Interviewer: How does a small helical binder cover nonpolar patches on a protein while accommodating the charges around them? Our target is a nuclear transport factor 2 family protein from Pseudomonadota.

Target: MTDLIKADFGIRQCHARFADAVWRQDAASFAGCFAEHGEWKIAGMHFAGRGKIEEAFGQLVGRCTRVHLVTGLPMLAVEGVEVLGRSSMTEFAWMPDGTQAISIGMYHDRYVEEAGQWLFRERFWSFKYRGPIDLSAELAPTPDYGVFPERPAPDEQTYVRKA

Starting binder: GREELVALARREWERYRRENGVGDDERYIKALRTFLPEFFVEQAALALGRPLSDSERIDAFLDGDEVAMEIALEHRRRR

Backbone model:
């Protein structure tokens, strides 16, 4: 019987690694969130295996200057040695020409444990909305925080007011 | 060229809307986001005369997604 408390912790870490990899546009880390033969299904496309997922992600995010995810908590159900999940996700994307988009939708997931780590065996995206949003204010520069738990040098202020 | 493809895509989107009864309600964005990327994928395959590689499909999809975004912005302004 899958220990759902331990699985839930590992699955939460998997979702966190996924969102962090997306924010950093780190294709290797993104693909590492999937099982060796895991599947990523989005927009009518199906990518099977870490290699194809890594290549697809790199190409997809290569069209964006920034990406930010807001991940909902997954609802989880045990299915044998696997866990099923459903969660909402909101994605903010900035394009090189200055345009912005928001995507809102749901992921339906399957998780498996491989070598002591919980990973996505399948992520199936179903969008509800992708279109414009007004994020016209300039974002603060974002330093490279590095691969967690690395961290940048601290800044002296989180907010700098002009004169 | 690309400008001609975009113009064709816009005409075919409006045709698709009329033929399928896609109004200005919540169905508009989902239909637009489904139609335009697939249209670009189809046109890329026709232009090459062969099935697309995964990389070629992603590029065509993203090109269509960019046009869909432009149309979505125009639609929002009209509303």

Designer: Its second and third helices meet the target's strands, helices and loops. Every structure and outcome here is a computer prediction, with nothing measured in the lab.

Interviewer: Would R33H, I58W, L62S and D65E together improve on the starting binder?

Designer: No, the prediction is a setback, with no reliable pose. The binder's Ile58 and Leu62 originally share a patch around the target's Leu60. Tryptophan may crowd it and serine leave it uncovered, but the four swaps can't be separated.

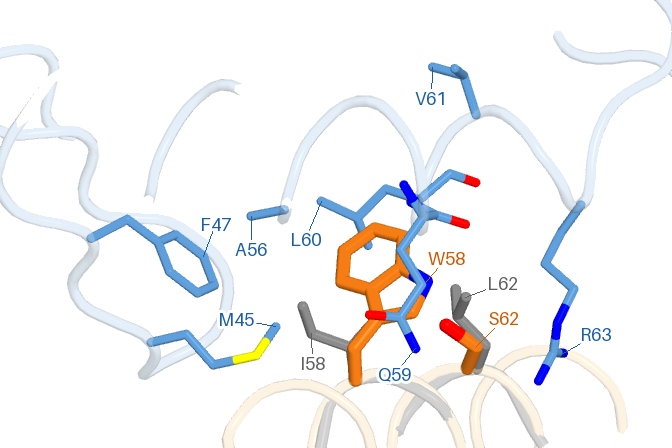
I58W and L62S overlaid on the earlier pose near target Phe47, Leu60 and Arg63, with old side chains gray, new ones orange and target residues blue. Dashes in these pictures mark polar contacts in a single prediction; the description keeps to bonds found in a majority of the models.

Interviewer: Before I order E26P with R33F, do they hurt binding?

Designer: No, they're predicted to help, and this becomes the current lead. The binder's Arg33 sits close to the target's Arg130, positive against positive. Phenylalanine gives up a backbone hydrogen bond but removes that likely repulsion, lying against target Phe127, Arg130 and Gly131. In the binder's loop, Pro26 adds contact with target Ala137, so either swap could contribute.

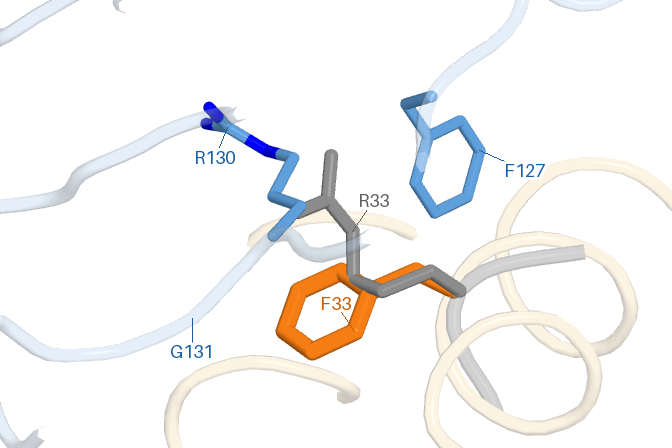
R33F beside target Phe127, Arg130 and Gly131, with the old binder overlaid on the new pose.

Interviewer: Imagine the current lead with I29W, F39E and D54R. How does affinity compare?

Designer: Predicted affinity is far lower, and the placement becomes uncertain. Arginine would face the target's Lys52 with a like charge where aspartate forms a salt bridge. The other swaps disturb nonpolar contacts with target Tyr129 and Tyr159. Any could be responsible.

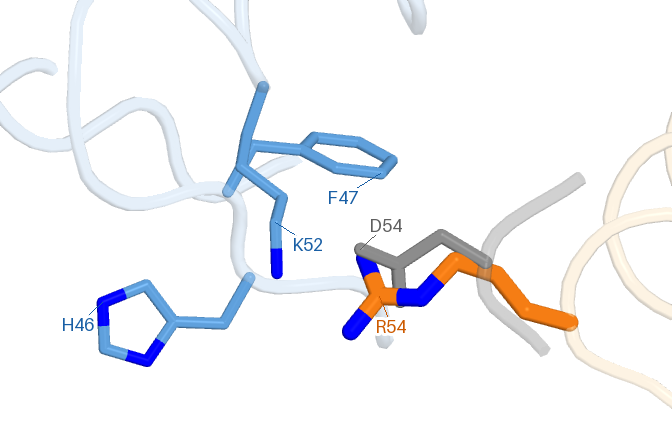
D54R near target His46, Phe47 and Lys52.

Interviewer: Would T34R with E42Q be an improvement?

Designer: No, it's a lateral change in the model. On the binder's second helix, Arg34 gains a salt bridge to target Asp155, while Gln42 trades one with target Arg161 for backbone hydrogen bonds. Those may offset each other, or matter little. The current lead stays.

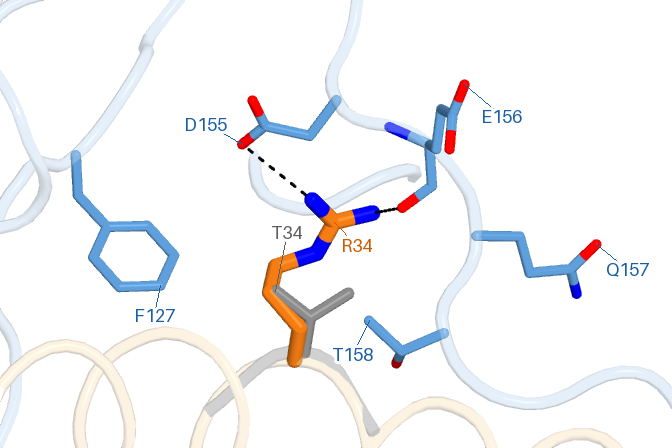
T34R beside target Phe127 and Asp155.

Interviewer: Do K30R, D54E, D65P and L73Y hurt binding?

Designer: Yes, predicted binding suffers badly, and no dependable pose emerges. Proline is a suspect: it can disrupt the binder's third helix and can't keep Asp65's salt bridge to target Arg130. Tyrosine also adds bulk against target Pro132. Neither is tested alone.

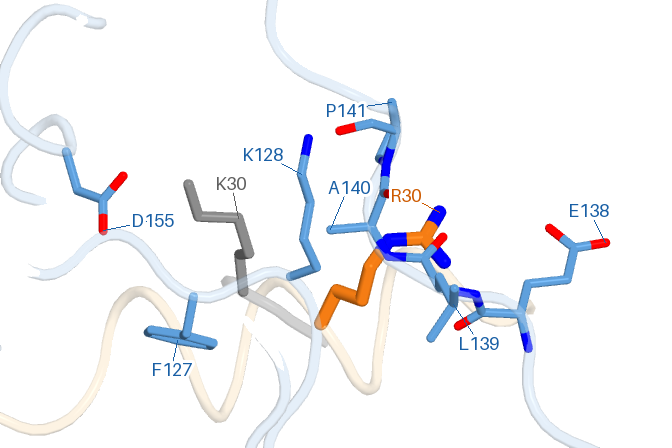
K30R overlaid on the earlier pose near target Phe127, Ala140 and Asp155.

Interviewer: Picture a design with P26A, K30R, F39L and L62F. Where does its affinity fall?

Designer: Below the current lead's, by prediction. The binder's Ala26 and Leu39 lose touch with target Ala137 and Tyr159, respectively. Arg30 exchanges a salt bridge to target Asp155 for a backbone hydrogen bond, while Phe62 keeps leucine's partners. The lost contacts plausibly explain the decline.

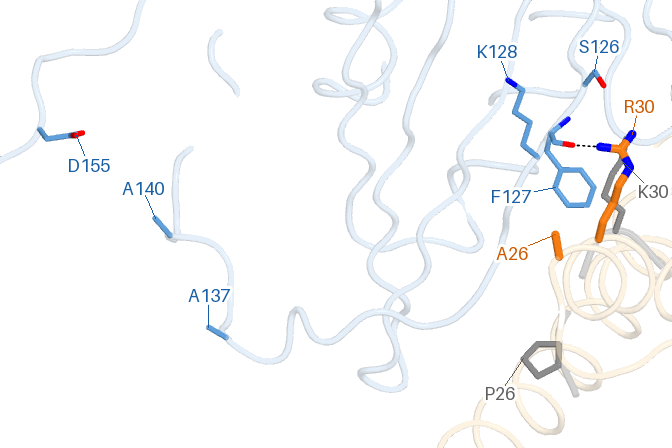
K30R and P26A near target Phe127, Ala137 and Asp155.

Interviewer: Would T34I, R57K and H75N give us a better binder?

Designer: No, the predicted move is sideways. The binder's Ile34 rests more fully on target Phe127, Lys57 keeps arginine's contact with target Met45, and position 75 has no lasting partner either way. We keep the current lead.

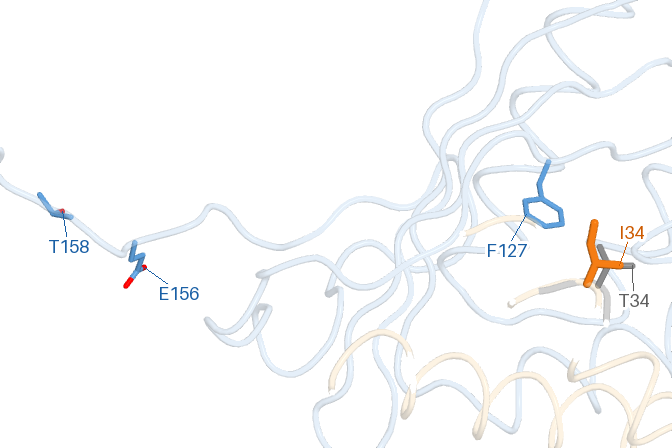
T34I beside target Phe127, Glu156 and Thr158.

Interviewer: Is there any harm in ordering T34L with R76L?

Designer: No, they're predicted to be essentially neutral, and aren't kept. The binder's Leu34 touches more target surface than threonine does. Leu76, late in the third helix, loses a hydrogen bond to target Ile133's backbone but reaches target Pro132. Extra contact alone doesn't ensure a gain.

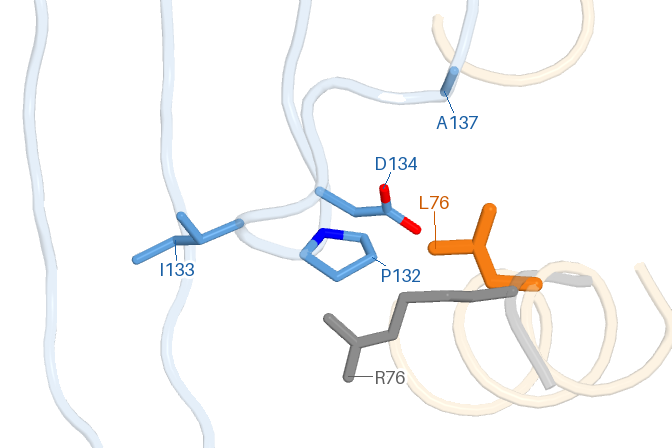
R76L near target Pro132, Ile133 and Asp134.

Interviewer: Suppose the only differences are A31V, D54V and R76K. What happens to affinity?

Designer: It's expected to be roughly unchanged, so the current lead stands. The binder's Val31 makes no lasting contact, and Lys76 only grazes target Ile133 and Asp134. Val54 keeps contact with target Phe47 without the salt bridge to Lys52, suggesting that bridge is dispensable.

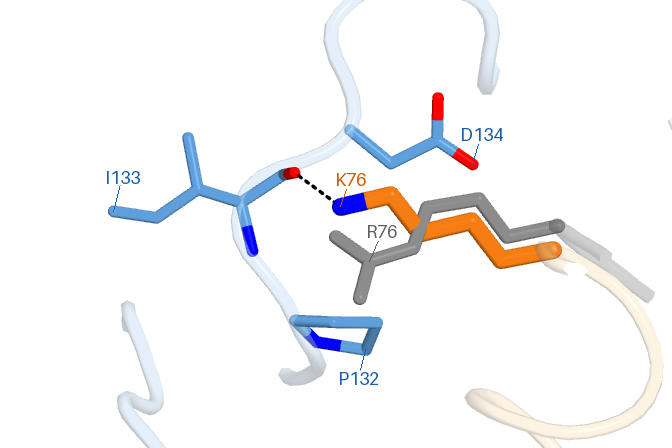
R76K near target Ile133 and Asp134.

Interviewer: Would F33K with D54N improve our hit?

Designer: No, the model gives a large setback and can't place the binder convincingly. Lysine removes the ring and returns positive charge beside target Arg130. Since valine seems tolerated at binder position 54, I suspect F33K more, though asparagine could contribute.

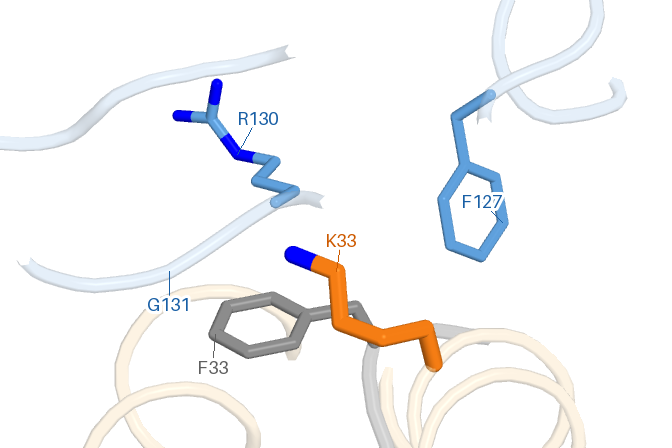
F33K near target Phe127, Arg130 and Gly131.

Interviewer: Before I order N20H, K30R, E38R and E42Q, does binding suffer?

Designer: No, it's predicted to improve, making this the current lead. The binder's Glu38 lies along a target loop containing Asp155 and Glu156. Arg38 hydrogen-bonds to that loop's backbone at Glu156, and its charge may suit the acidic neighborhood better. The binder's Gln42 stays against target Tyr159, Arg30 loses lysine's salt bridge, and His20 has no lasting partner. Credit belongs to the combination.

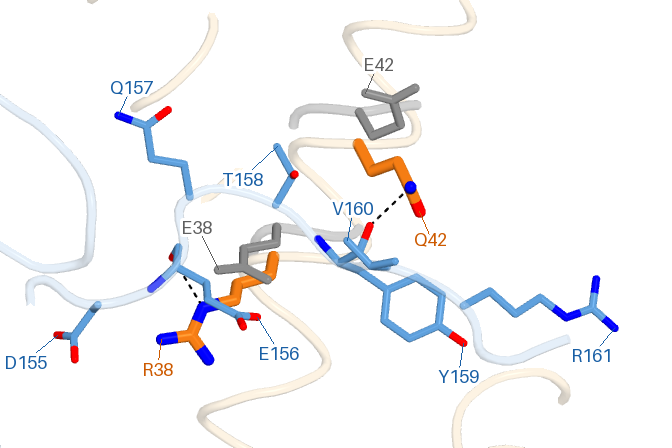
E38R and E42Q along target Glu156, Thr158, Tyr159 and Arg161.

Interviewer: Imagine adding P26E, I29V and Q42M. How does affinity compare?

Designer: Predicted affinity is higher, and this becomes the current lead. The binder's Met42 gives up a backbone hydrogen bond but offers target Tyr159 a nonpolar partner, a possible benefit. Val29 still meets target Tyr129. Restored Glu26 sits near the target's like-charged Glu138, so the contacts don't fully explain the gain.

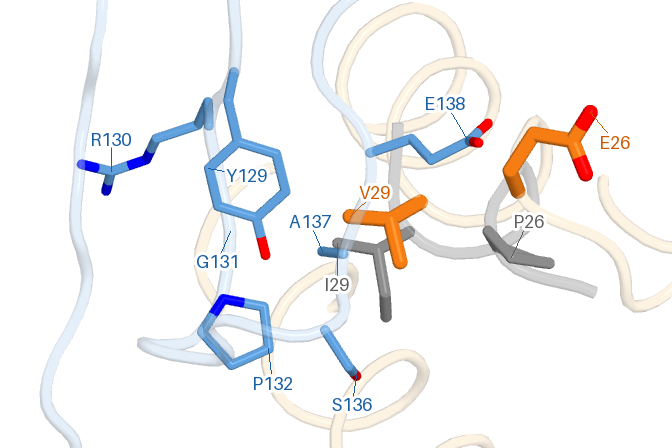
I29V and P26E near target Tyr129, Ala137 and Glu138.

Interviewer: Would D63A with M69F be a step forward?

Designer: No, it's a major predicted setback. The binder's Ala63 loses the salt bridge to the target's Arg63. Phe69 keeps methionine's contacts with target Ala101, Gly131 and Pro132 and adds Thr99, but the binder shifts, losing contact with target Tyr129. A rigid ring may fit poorly there, or the missing bridge may matter.

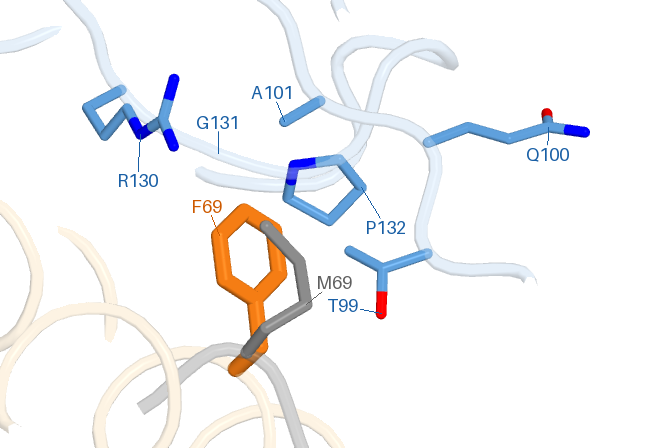
M69F among target Thr99, Ala101, Gly131 and Pro132.

Interviewer: Would ordering I58L, D63E and R76K cost us binding?

Designer: Yes, predicted binding weakens. The binder's Leu58 keeps isoleucine's partners and adds target Met45, but Glu63 only brushes target Arg63, and Lys76 loses a backbone hydrogen bond. R76K appears in an earlier neutral design, which points toward the other swaps. Keeping a charge needn't keep a salt bridge.

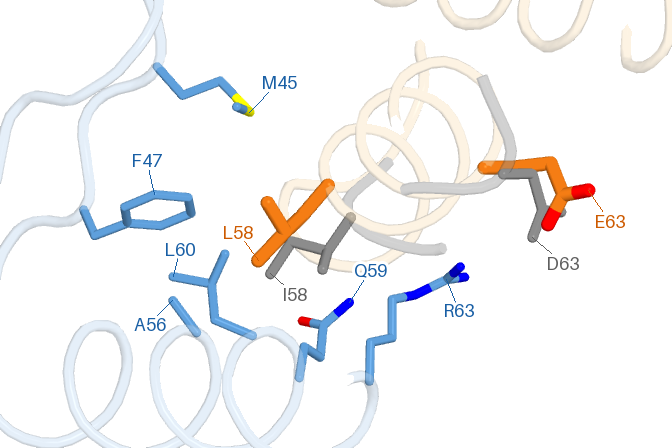
I58L and D63E near target Met45, Phe47, Leu60 and Arg63.

Interviewer: Consider a design with V29T, L36A and R50A. How does its affinity compare?

Designer: It's modelled as lower. The binder's Thr29 still touches target Tyr129, but puts a hydroxyl where valine is nonpolar. Leu36 has no lasting target contact and Arg50 scarcely any, so trimming them might affect the binder's own fold. The cause remains uncertain.

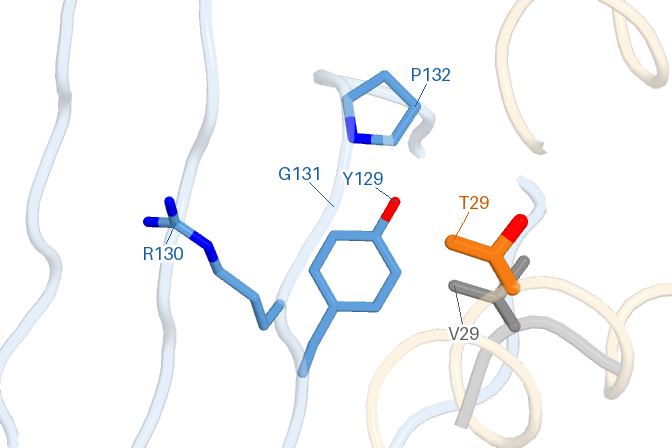
V29T beside target Tyr129.

Interviewer: Which design comes out best overall?

Designer: The current lead, predicted to bind far better than the start, with a confidently modelled interface. It carries N20H, I29V, K30R, R33F, E38R and E42M.

Final binder: GREELVALARREWERYRREHGVGDDERYVRALFTFLPRFFVMQAALALGRPLSDSERIDAFLDGDEVAMEIALEHRRRR

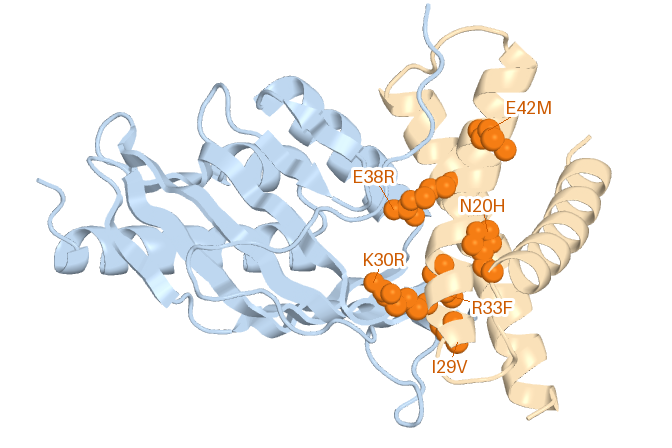
The final complex, with the target pale blue, the binder pale orange and side chains that differ from the start as orange spheres.

Interviewer: What does this target want from a binder?

Designer: Allowing that swaps always come in groups, the predictions favor nonpolar coverage with well-placed charges. On the binder's second helix, that means Val29 against target Tyr129, Phe33 over target Arg130 through Pro132, Arg38 by the acidic loop and Met42 against target Tyr159.

On its third helix, they favor keeping Ile58 and Leu62 around target Leu60, Phe61 against target Met45, and flexible Met69 by target Pro132. The binder's Asp59, Asp63 and Glu66 pair with target Arg63, and its Asp65 with target Arg130. Binder positions 34 and 76 appear forgiving.

The predictions argue for avoiding positive charge at binder position 33, bulky rings at 58 or 69, proline within the third helix, and replacements for Asp63 that lose its salt bridge.